User: The target is LYR motif-containing protein 9 from Digenea: MSTPRTPLGLYLYLLRKVRQLPPDVQEHYRHHIRQQFNSHADEDDAGRIQQIIHKAVDDMNWLLKKVRIEFTKNLF

The starting nanobody, numbered sequentially along the chain: EVQLVESGGGLVQAGGSLRLSCAASGRTDSIPFTGWFRQAPGKERTFVARINWKGGSTYYADSVKGRFTISRDNAKNTVYLQMNSLKPEDTAIYYCAADVPLDEDDSELYWGQGTQVTVSS

Co-folded model of the target and the binder:
Amino acid sequence: MSTPRTPLGLYLYLLRKVRQLPPDVQEHYRHHIRQQFNSHADEDDAGRIQQIIHKAVDDMNWLLKKVRIEFTKNLF
Amino acid sequence: EVQLVESGGGLVQAGGSLRLSCAASGRTDSIPFTGWFRQAPGKERTFVARINWKGGSTYYADSVKGRFTISRDNAKNTVYLQMNSLKPEDTAIYYCAADVPLDEDDSELYWGQGTQVTVSS
Repeated sequence: MSTPRTPLGLYLYLLRKVRQLPPDVQEHYRHHIRQQFNSHADEDDAGRIQQIIHKAVDDMNWLLKKVRIEFTKNLF
Repeated sequence: EVQLVESGGGLVQAGGSLRLSCAASGRTDSIPFTGWFRQAPGKERTFVARINWKGGSTYYADSVKGRFTISRDNAKNTVYLQMNSLKPEDTAIYYCAADVPLDEDDSELYWGQGTQVTVSS
């Protein structure tokens, strides 16, 4: 619900959001999230960290929006 | 928190029937929509049918209209998909899903684990 401000907070936020994705794709996105977290583990520039957090949150929300549109697209 | 459990899948010959069940537990008094999706191997997941818990209105994909019926049993918190006149192209994993309001304008999607339906010719 709340927007994360730290790398660990982002990791936990994204793993929680993955549960809303269809079951057939969840493990793929968990793996991707773990890879991204590990690849940025050395980042210590506060501005760069916030850019990574913002993009990751936006990408996940866009994906969930697409899933919800699919769920409702045959209403009209 | 809501949990969805599908059941009723299996192997059936073309022309046959199956009834799928989606039992909801937990915070079920706030579920506005429950629906079914399906995914054949190597294909995209597609919408099948949806029912509104409040008014009971139903919606169907064109490919299943007249053959499938979605319904609900309020006493059991369960949504059913009656599938008649089954065809080989109905072969798929069928998933139950619900979009549950959280607080204000936010919501959470819940998914069952899926149940396999195989229609042989």

Model: All structures and binding effects here are computed, not measured.

User: The first step changes the nanobody's CDR3: glutamate 108 to serine and leucine 109 to tyrosine. Neither has known contacts, since the start has no reliable pose. What would you expect this to do to binding?

Model: Probably weaken it. The variant cannot be placed reliably either, so contacts offer no explanation. The start remains the working design.

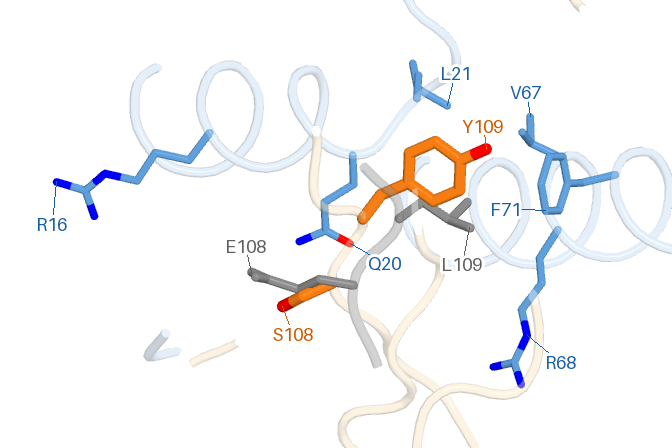
Positions 108 and 109 with target Gln20, Arg68 and Phe71; old side chains are gray, new ones orange and target residues blue. The close-ups each come from a single predicted structure, whose polar contacts are dashed; a bond that most other predictions lack is treated as absent in the text.

User: Take arginine 50 to methionine and tyrosine 59 to tryptophan, both in CDR2 and without established contacts. Is this a weaker or stronger partner?

Model: Weaker, the prediction suggests. Its placement is still uncertain, and both edits are dropped.

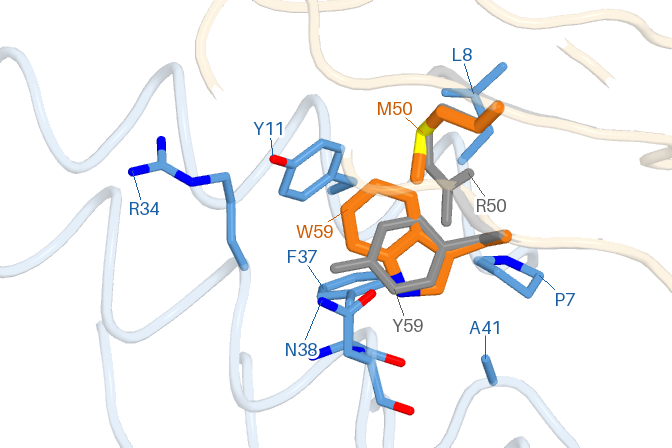
The edits at 50 and 59 with target Tyr11, Arg34 and Phe37, the old binder overlaid on the new pose.

User: Do arginine 50 to phenylalanine and, in CDR3, alanine 97 to tyrosine leave the target bound more firmly? Again, the old contacts are unknown.

Model: No, less firmly in the model. The added aromatic rings bring no dependable pose and are set aside.

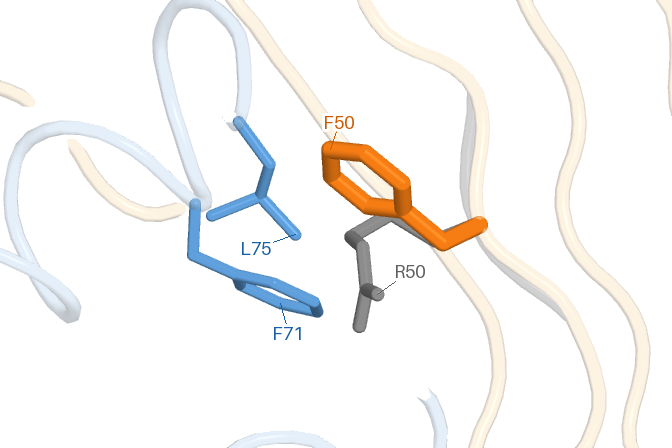
Arginine 50 to phenylalanine with target Phe71 and Leu75, the old binder overlaid on the new pose.

User: Do glycine 35 to aspartate in CDR1 and leucine 109 to proline, both without defined contacts, favour binding or disfavour it?

Model: They are predicted to disfavour it. Proline restricts a backbone, but without a trustworthy pose the cause is unclear. Neither stays.

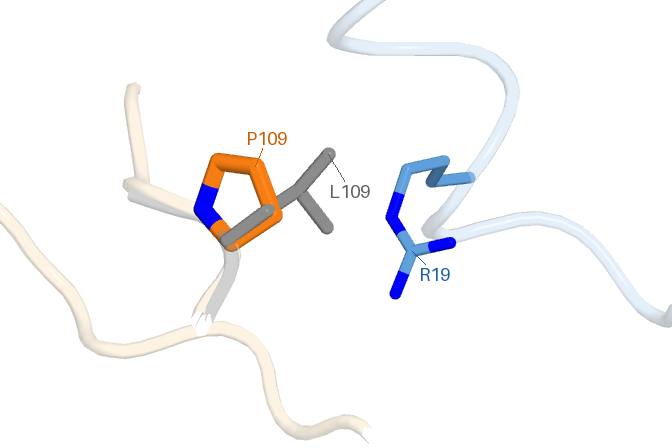
Leucine 109 to proline with target Arg19, the old binder overlaid on the new pose.

User: Consider tyrosine 59 to tryptophan with aspartate 106 to tyrosine in CDR3, also without known contacts. Which binds more tightly, this or the working design?

Model: The working design does, as computed, so it stays. The variant's binding site remains unresolved.

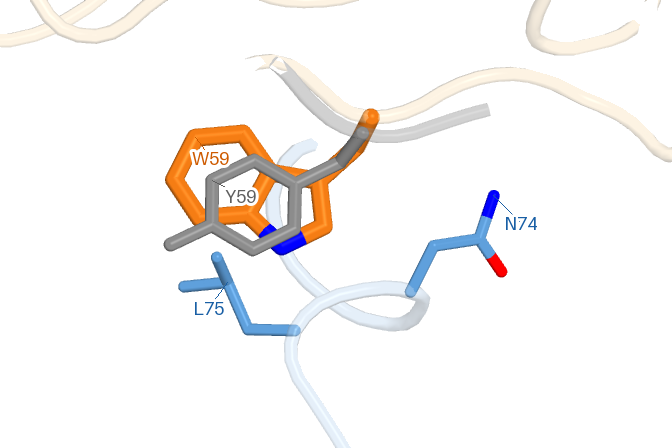
Tyrosine 59 to tryptophan with target Asn74 and Leu75.

User: What would you expect from aspartate 99 to leucine and proline 101 to lysine, two CDR3 positions with no assigned contacts?

Model: Probably stronger binding, and this becomes the working design. A credible pose appears, with Leu99 against the target's Arg68 and Phe71, while Lys101 makes no lasting contact. Leucine plausibly suits an aromatic ring and an arginine's hydrocarbon stem better than aspartate does, though removing proline may also help by freeing the loop.

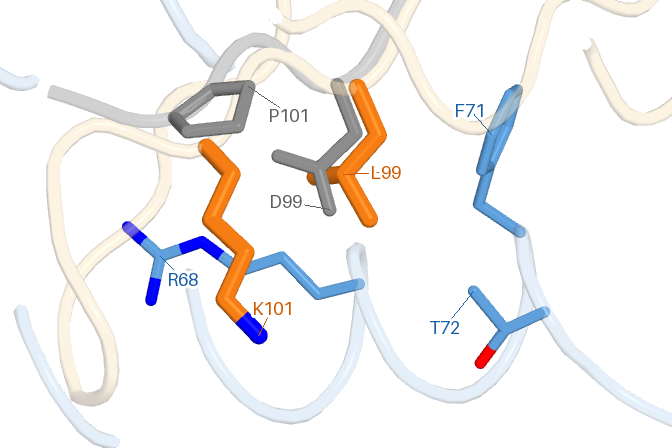
The edits at 99 and 101 with target Arg68, Phe71 and Thr72.

User: Next come serine 107 to glutamate and leucine 109 to methionine. Ser107 has a backbone hydrogen bond to the target's Arg68. Leu109 has one to its Gln20 and rests on its Phe71. Weaker or stronger?

Model: Stronger, by prediction, and both carry forward. Met109 keeps the hydrogen bond and lies against the target's Gln20, Arg68 and Phe71. Glu107 only grazes Gln20 and Arg68, and the nanobody's Ala97 loses its Phe71 contact. Flexible methionine may fit this surface better, though the edits are not tested apart.

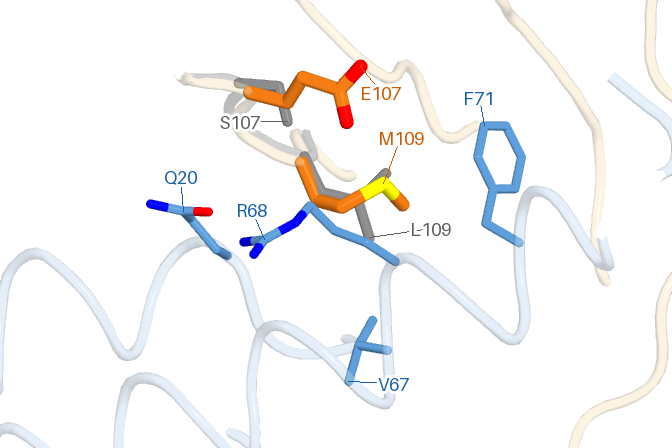
The edits at 107 and 109 with target Gln20, Arg68 and Phe71.

User: Now phenylalanine 33 to alanine and threonine 34 to methionine in CDR1, plus arginine 50 to lysine. Phe33 packs against the target's Phe71 and Phe76, Thr34 brushes Phe71, and Arg50 skims Phe71, Thr72 and Leu75. Is the target held more firmly?

Model: Yes, more firmly in the model, and all three join the working design. Lys50 hydrogen-bonds to the target's Asn74 and the backbone of Phe71 and Thr72, and packs against Phe71. Ala33 retains contact with Phe71, which Met34 only brushes. Lysine's amino group likely suits the exposed carbonyls where the target's helix ends, and the smaller alanine may make room.

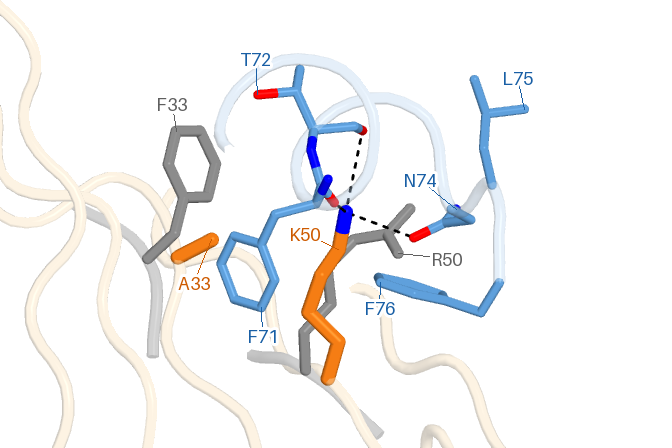
The edits at 33 and 50 with target Phe71, Thr72, Asn74 and Phe76.

User: Do alanine 98 to proline, leucine 99 to isoleucine and glutamate 108 to glycine favour binding? Ala98 grazes the target's Phe71, Leu99 lies on Arg68 and Phe71, and Glu108 packs against and hydrogen-bonds to Gln20.

Model: They strongly disfavour it in the prediction and are discarded. No reliable pose remains. Proline and glycine may disturb the loop's shape, and glycine lacks a side chain to engage the target's Gln20.

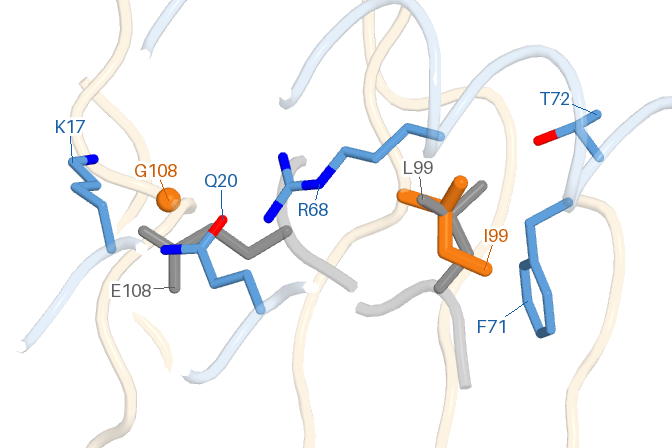
The edits at 99 and 108 with target Gln20, Arg68 and Phe71.

User: Compare the working design with tyrosine 59 to valine, alanine 97 to tyrosine and methionine 109 to threonine. Tyr59 rests on the target's Asn74, Ala97 is back on Phe71, and Met109 touches Arg68 and Phe71. Which binds more tightly?

Model: The working design, by a wide predicted margin, so it stands. The variant has no dependable placement. Tyrosine may crowd the target's Phe71, while valine and threonine may fall short of their partners.

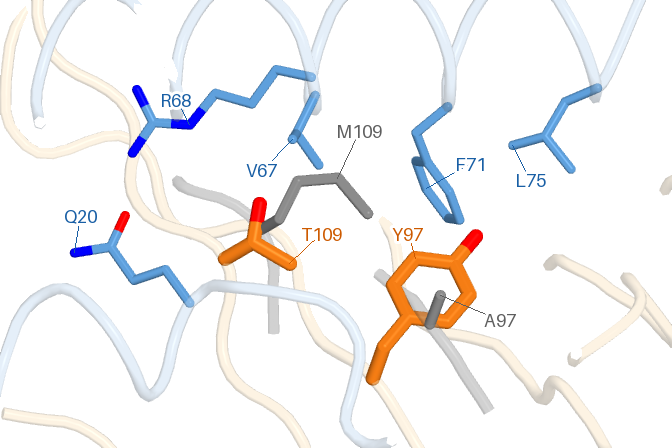
The edits at 97 and 109 with target Arg68, Phe71 and Leu75.

User: What should methionine 34 to arginine and leucine 99 to proline do? Met34 just reaches the target's Phe71, and Leu99 covers Arg68 and Phe71.

Model: Probably weaken binding greatly, so neither is kept. The pose becomes uncertain. Arginine may put charge beside a nonpolar patch, and proline may bend the loop away from it.

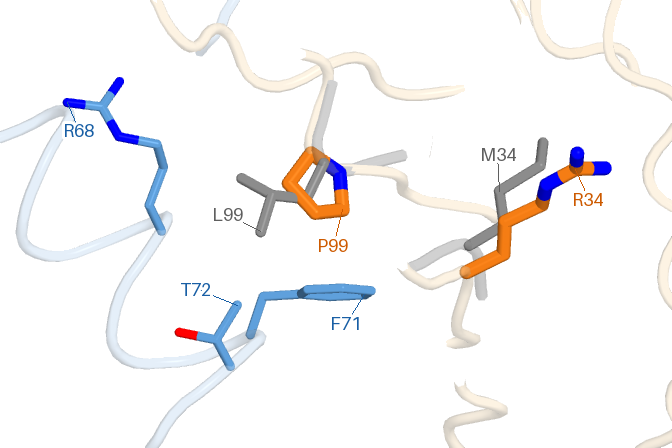
The edits at 34 and 99 with target Arg68, Phe71 and Thr72.

User: Take lysine 50 to arginine, alanine 97 to serine and glutamate 108 to glycine. Lys50 bonds to the target's Phe71, Thr72 and Asn74, Ala97 packs against Phe71, and Glu108 bonds to Gln20. Weaker or stronger?

Model: Much weaker, the model indicates, and the edits are dropped. Arg50 still bonds to the target's Phe71 backbone but only packs against Thr72, and misses Asn74. Ser97 and Gly108 hardly touch their partners, and the nanobody's Glu1 loses its salt bridges to the target's Arg16 and Arg19. Keeping the charge at 50 evidently does not preserve the hydrogen bonds here.

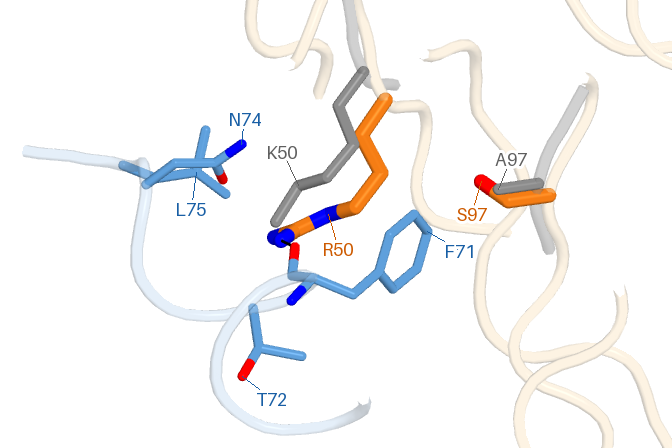
The edits at 50 and 97 with target Phe71, Thr72 and Asn74.

User: Leu99 and Met109 both lie against the target's Arg68 and Phe71. Do leucine 99 to aspartate and methionine 109 to phenylalanine give a firmer hold?

Model: No, a far looser one is predicted, without a credible pose. Aspartate could in principle pair with arginine, but it probably suits the adjacent aromatic ring poorly. The working design stays.

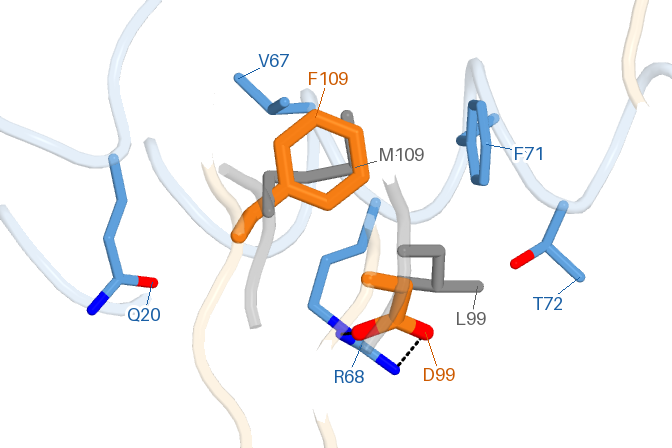
The edits at 99 and 109 with target Gln20, Arg68 and Phe71.

User: Do alanine 33 to phenylalanine, glutamate 107 to aspartate and methionine 109 to leucine favour binding? Ala33 touches the target's Phe71, Glu107 grazes Arg68, and Met109 contacts both.

Model: They heavily disfavour it, as computed, and are left out. Phe33 meets the target's Leu75 instead, Asp107 skims Gln20 and Arg68, and Leu109 reaches only Phe71. The nanobody's Lys50 stops packing against Phe71, so the bulkier ring at 33 may disturb the fit there.

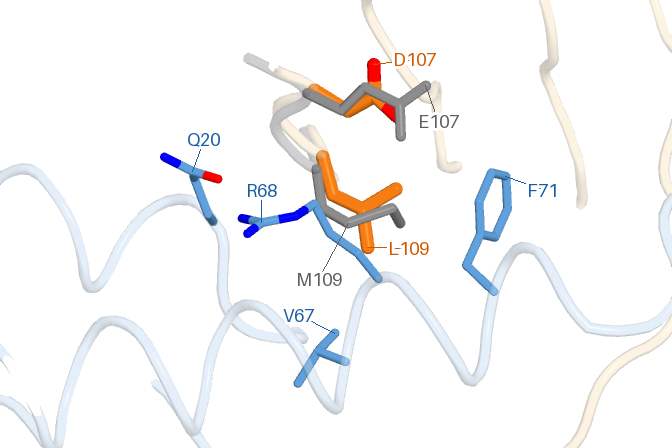
The edits at 107 and 109 with target Gln20, Arg68 and Phe71.

User: Consider leucine 99 to histidine and glutamate 108 to glutamine, replacing the residues on the target's Arg68 and Phe71 and on its Gln20, respectively. Which binds more tightly, this or the working design?

Model: The working design is expected to, by far, and is retained. The variant cannot be placed reliably. Histidine may be too polar for that patch, though glutamate's lost charge could also matter.

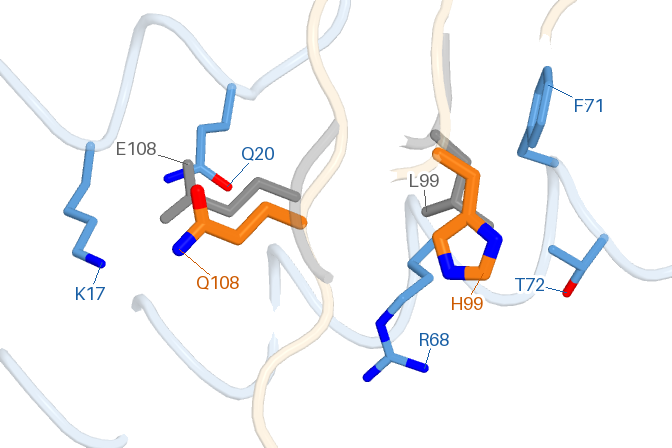
The edits at 99 and 108 with target Lys17, Gln20 and Phe71.

User: What would you expect of alanine 98 to isoleucine and leucine 99 to isoleucine? Ala98 brushes the target's Phe71, and Leu99 sits on Arg68 and Phe71.

Model: Probably weaker binding, so neither carries forward. Ile99 keeps both contacts and adds the target's Thr72, while Ile98 has no stable partner. The nanobody's Glu1 loses its bridge to the target's Arg16, and its Trp111 no longer packs against Gln20. Branching close to the backbone may shift the loop.

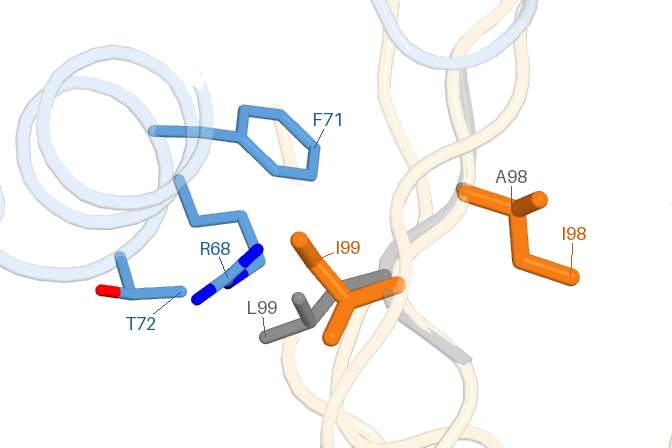
The edits at 98 and 99 with target Arg68, Phe71 and Thr72.

User: With Leu99 on the target's Arg68 and Phe71, and Glu108 bonded to its Gln20, do leucine 99 to glutamine and glutamate 108 to histidine make a weaker or stronger partner?

Model: Far weaker, the prediction says, and both are dropped. His108 preserves the packing and hydrogen bond with the target's Gln20, but Gln99 touches only Phe71, and the nanobody's Glu1 loses Arg16. This fits a preference for a nonpolar residue at 99, without isolating it.

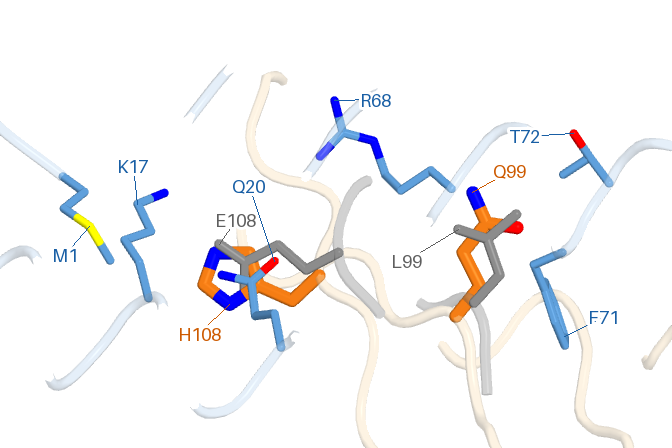
The edits at 99 and 108 with target Gln20, Arg68 and Phe71.

User: Take alanine 97 to valine, leucine 99 to isoleucine and glutamate 107 to phenylalanine. Ala97 contacts the target's Phe71, Glu107 skims Arg68, and Leu99 packs against both. Is the hold firmer?

Model: No, much less firm in the model, so the working design stands. Val97 and Ile99 keep the old contacts, and Phe107 spreads over the target's Arg68, Thr72 and Leu75. However, the nanobody's Ala33 leaves the target's Phe71, and its Lys50 loses the bond to that residue's backbone. Added bulk may displace these contacts.

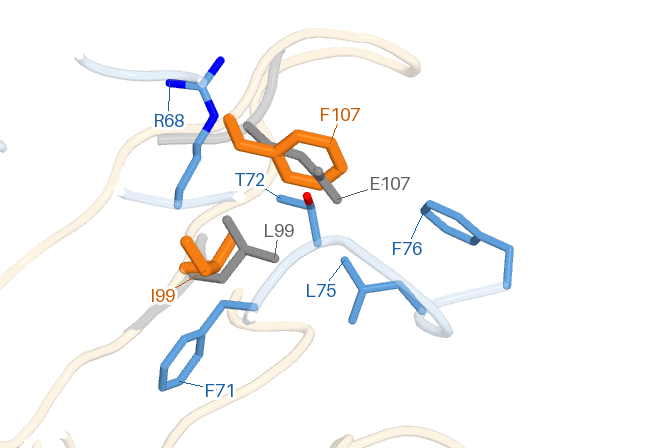
The edits at 99 and 107 with target Arg68, Phe71, Thr72 and Leu75.

User: Do aspartate 29 to phenylalanine in CDR1, leucine 102 to isoleucine and methionine 109 to phenylalanine favour binding? Of the old residues, only Met109 steadily touches the target, at Arg68 and Phe71.

Model: They are predicted to disfavour it sharply and are not kept. Phe29 and Ile102 make no lasting contact. Phe109 packs against the target's Val67, Arg68 and Phe71, with a backbone hydrogen bond to Gln20. The nanobody's Glu107 gains a salt bridge to Arg68, but its Leu99 loses Arg68 and its Glu1 loses Arg16. The ring may crowd Leu99, though the contacts do not clearly explain so large a drop.

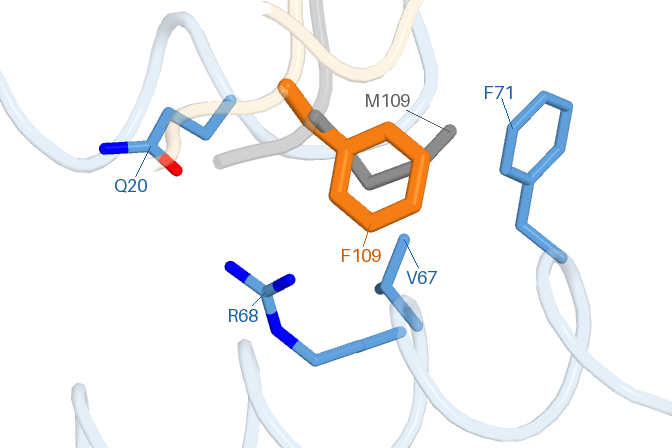
Methionine 109 to phenylalanine with target Gln20, Val67, Arg68 and Phe71.

User: Which design is best overall, and what does this target want?

Model: The working design from the eighth step is predicted to bind far better than the start, with a moderately confident interface. It carries Ala33, Met34, Lys50, Leu99, Lys101, Glu107 and Met109: EVQLVESGGGLVQAGGSLRLSCAASGRTDSIPAMGWFRQAPGKERTFVAKINWKGGSTYYADSVKGRFTISRDNAKNTVYLQMNSLKPEDTAIYYCAALVKLDEDDEEMYWGQGTQVTVSS

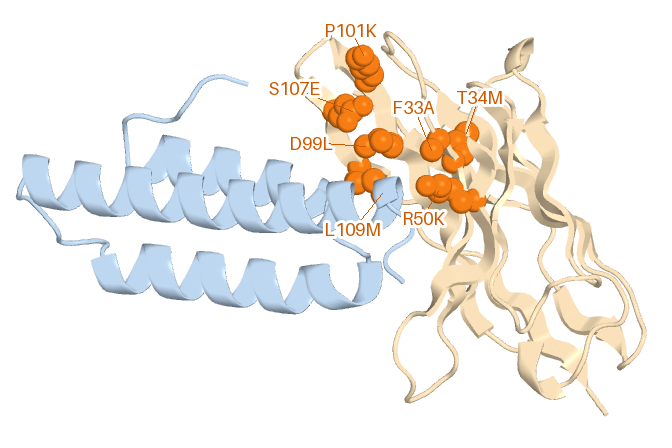
The final complex, with the target pale blue, the binder pale orange and side chains that differ from the start as orange spheres.

The predictions favour a nonpolar surround for the target's Phe71. The nanobody supplies small alanines at 33 and 97, framework Phe37, and Leu99 and Met109, which also cover the target's Arg68. Beside these, they favour lysine at 50, bonding to the target's Asn74 and the backbone of Phe71 and Thr72, with the nanobody's Tyr59 against Asn74.

The target's Gln20 takes hydrogen bonds from the nanobody's Glu108 and, at its backbone, Trp111, which also packs along Leu21 to Pro23. Other framework residues, never edited, extend the interface: Glu1 pairs with the target's Arg16 and Arg19, Arg45 pairs with its Asp24, and Phe47 rests on its Phe76.

The predictions argue against polar residues, proline or isoleucine at 99, bulk at 33 or 97, glycine at 108, and aromatic or shorter replacements for Met109. Since every step combines edits, these preferences are inferences. New contacts are also worth little in these models when the existing ones around the target's Phe71, Arg68 and Arg16 give way.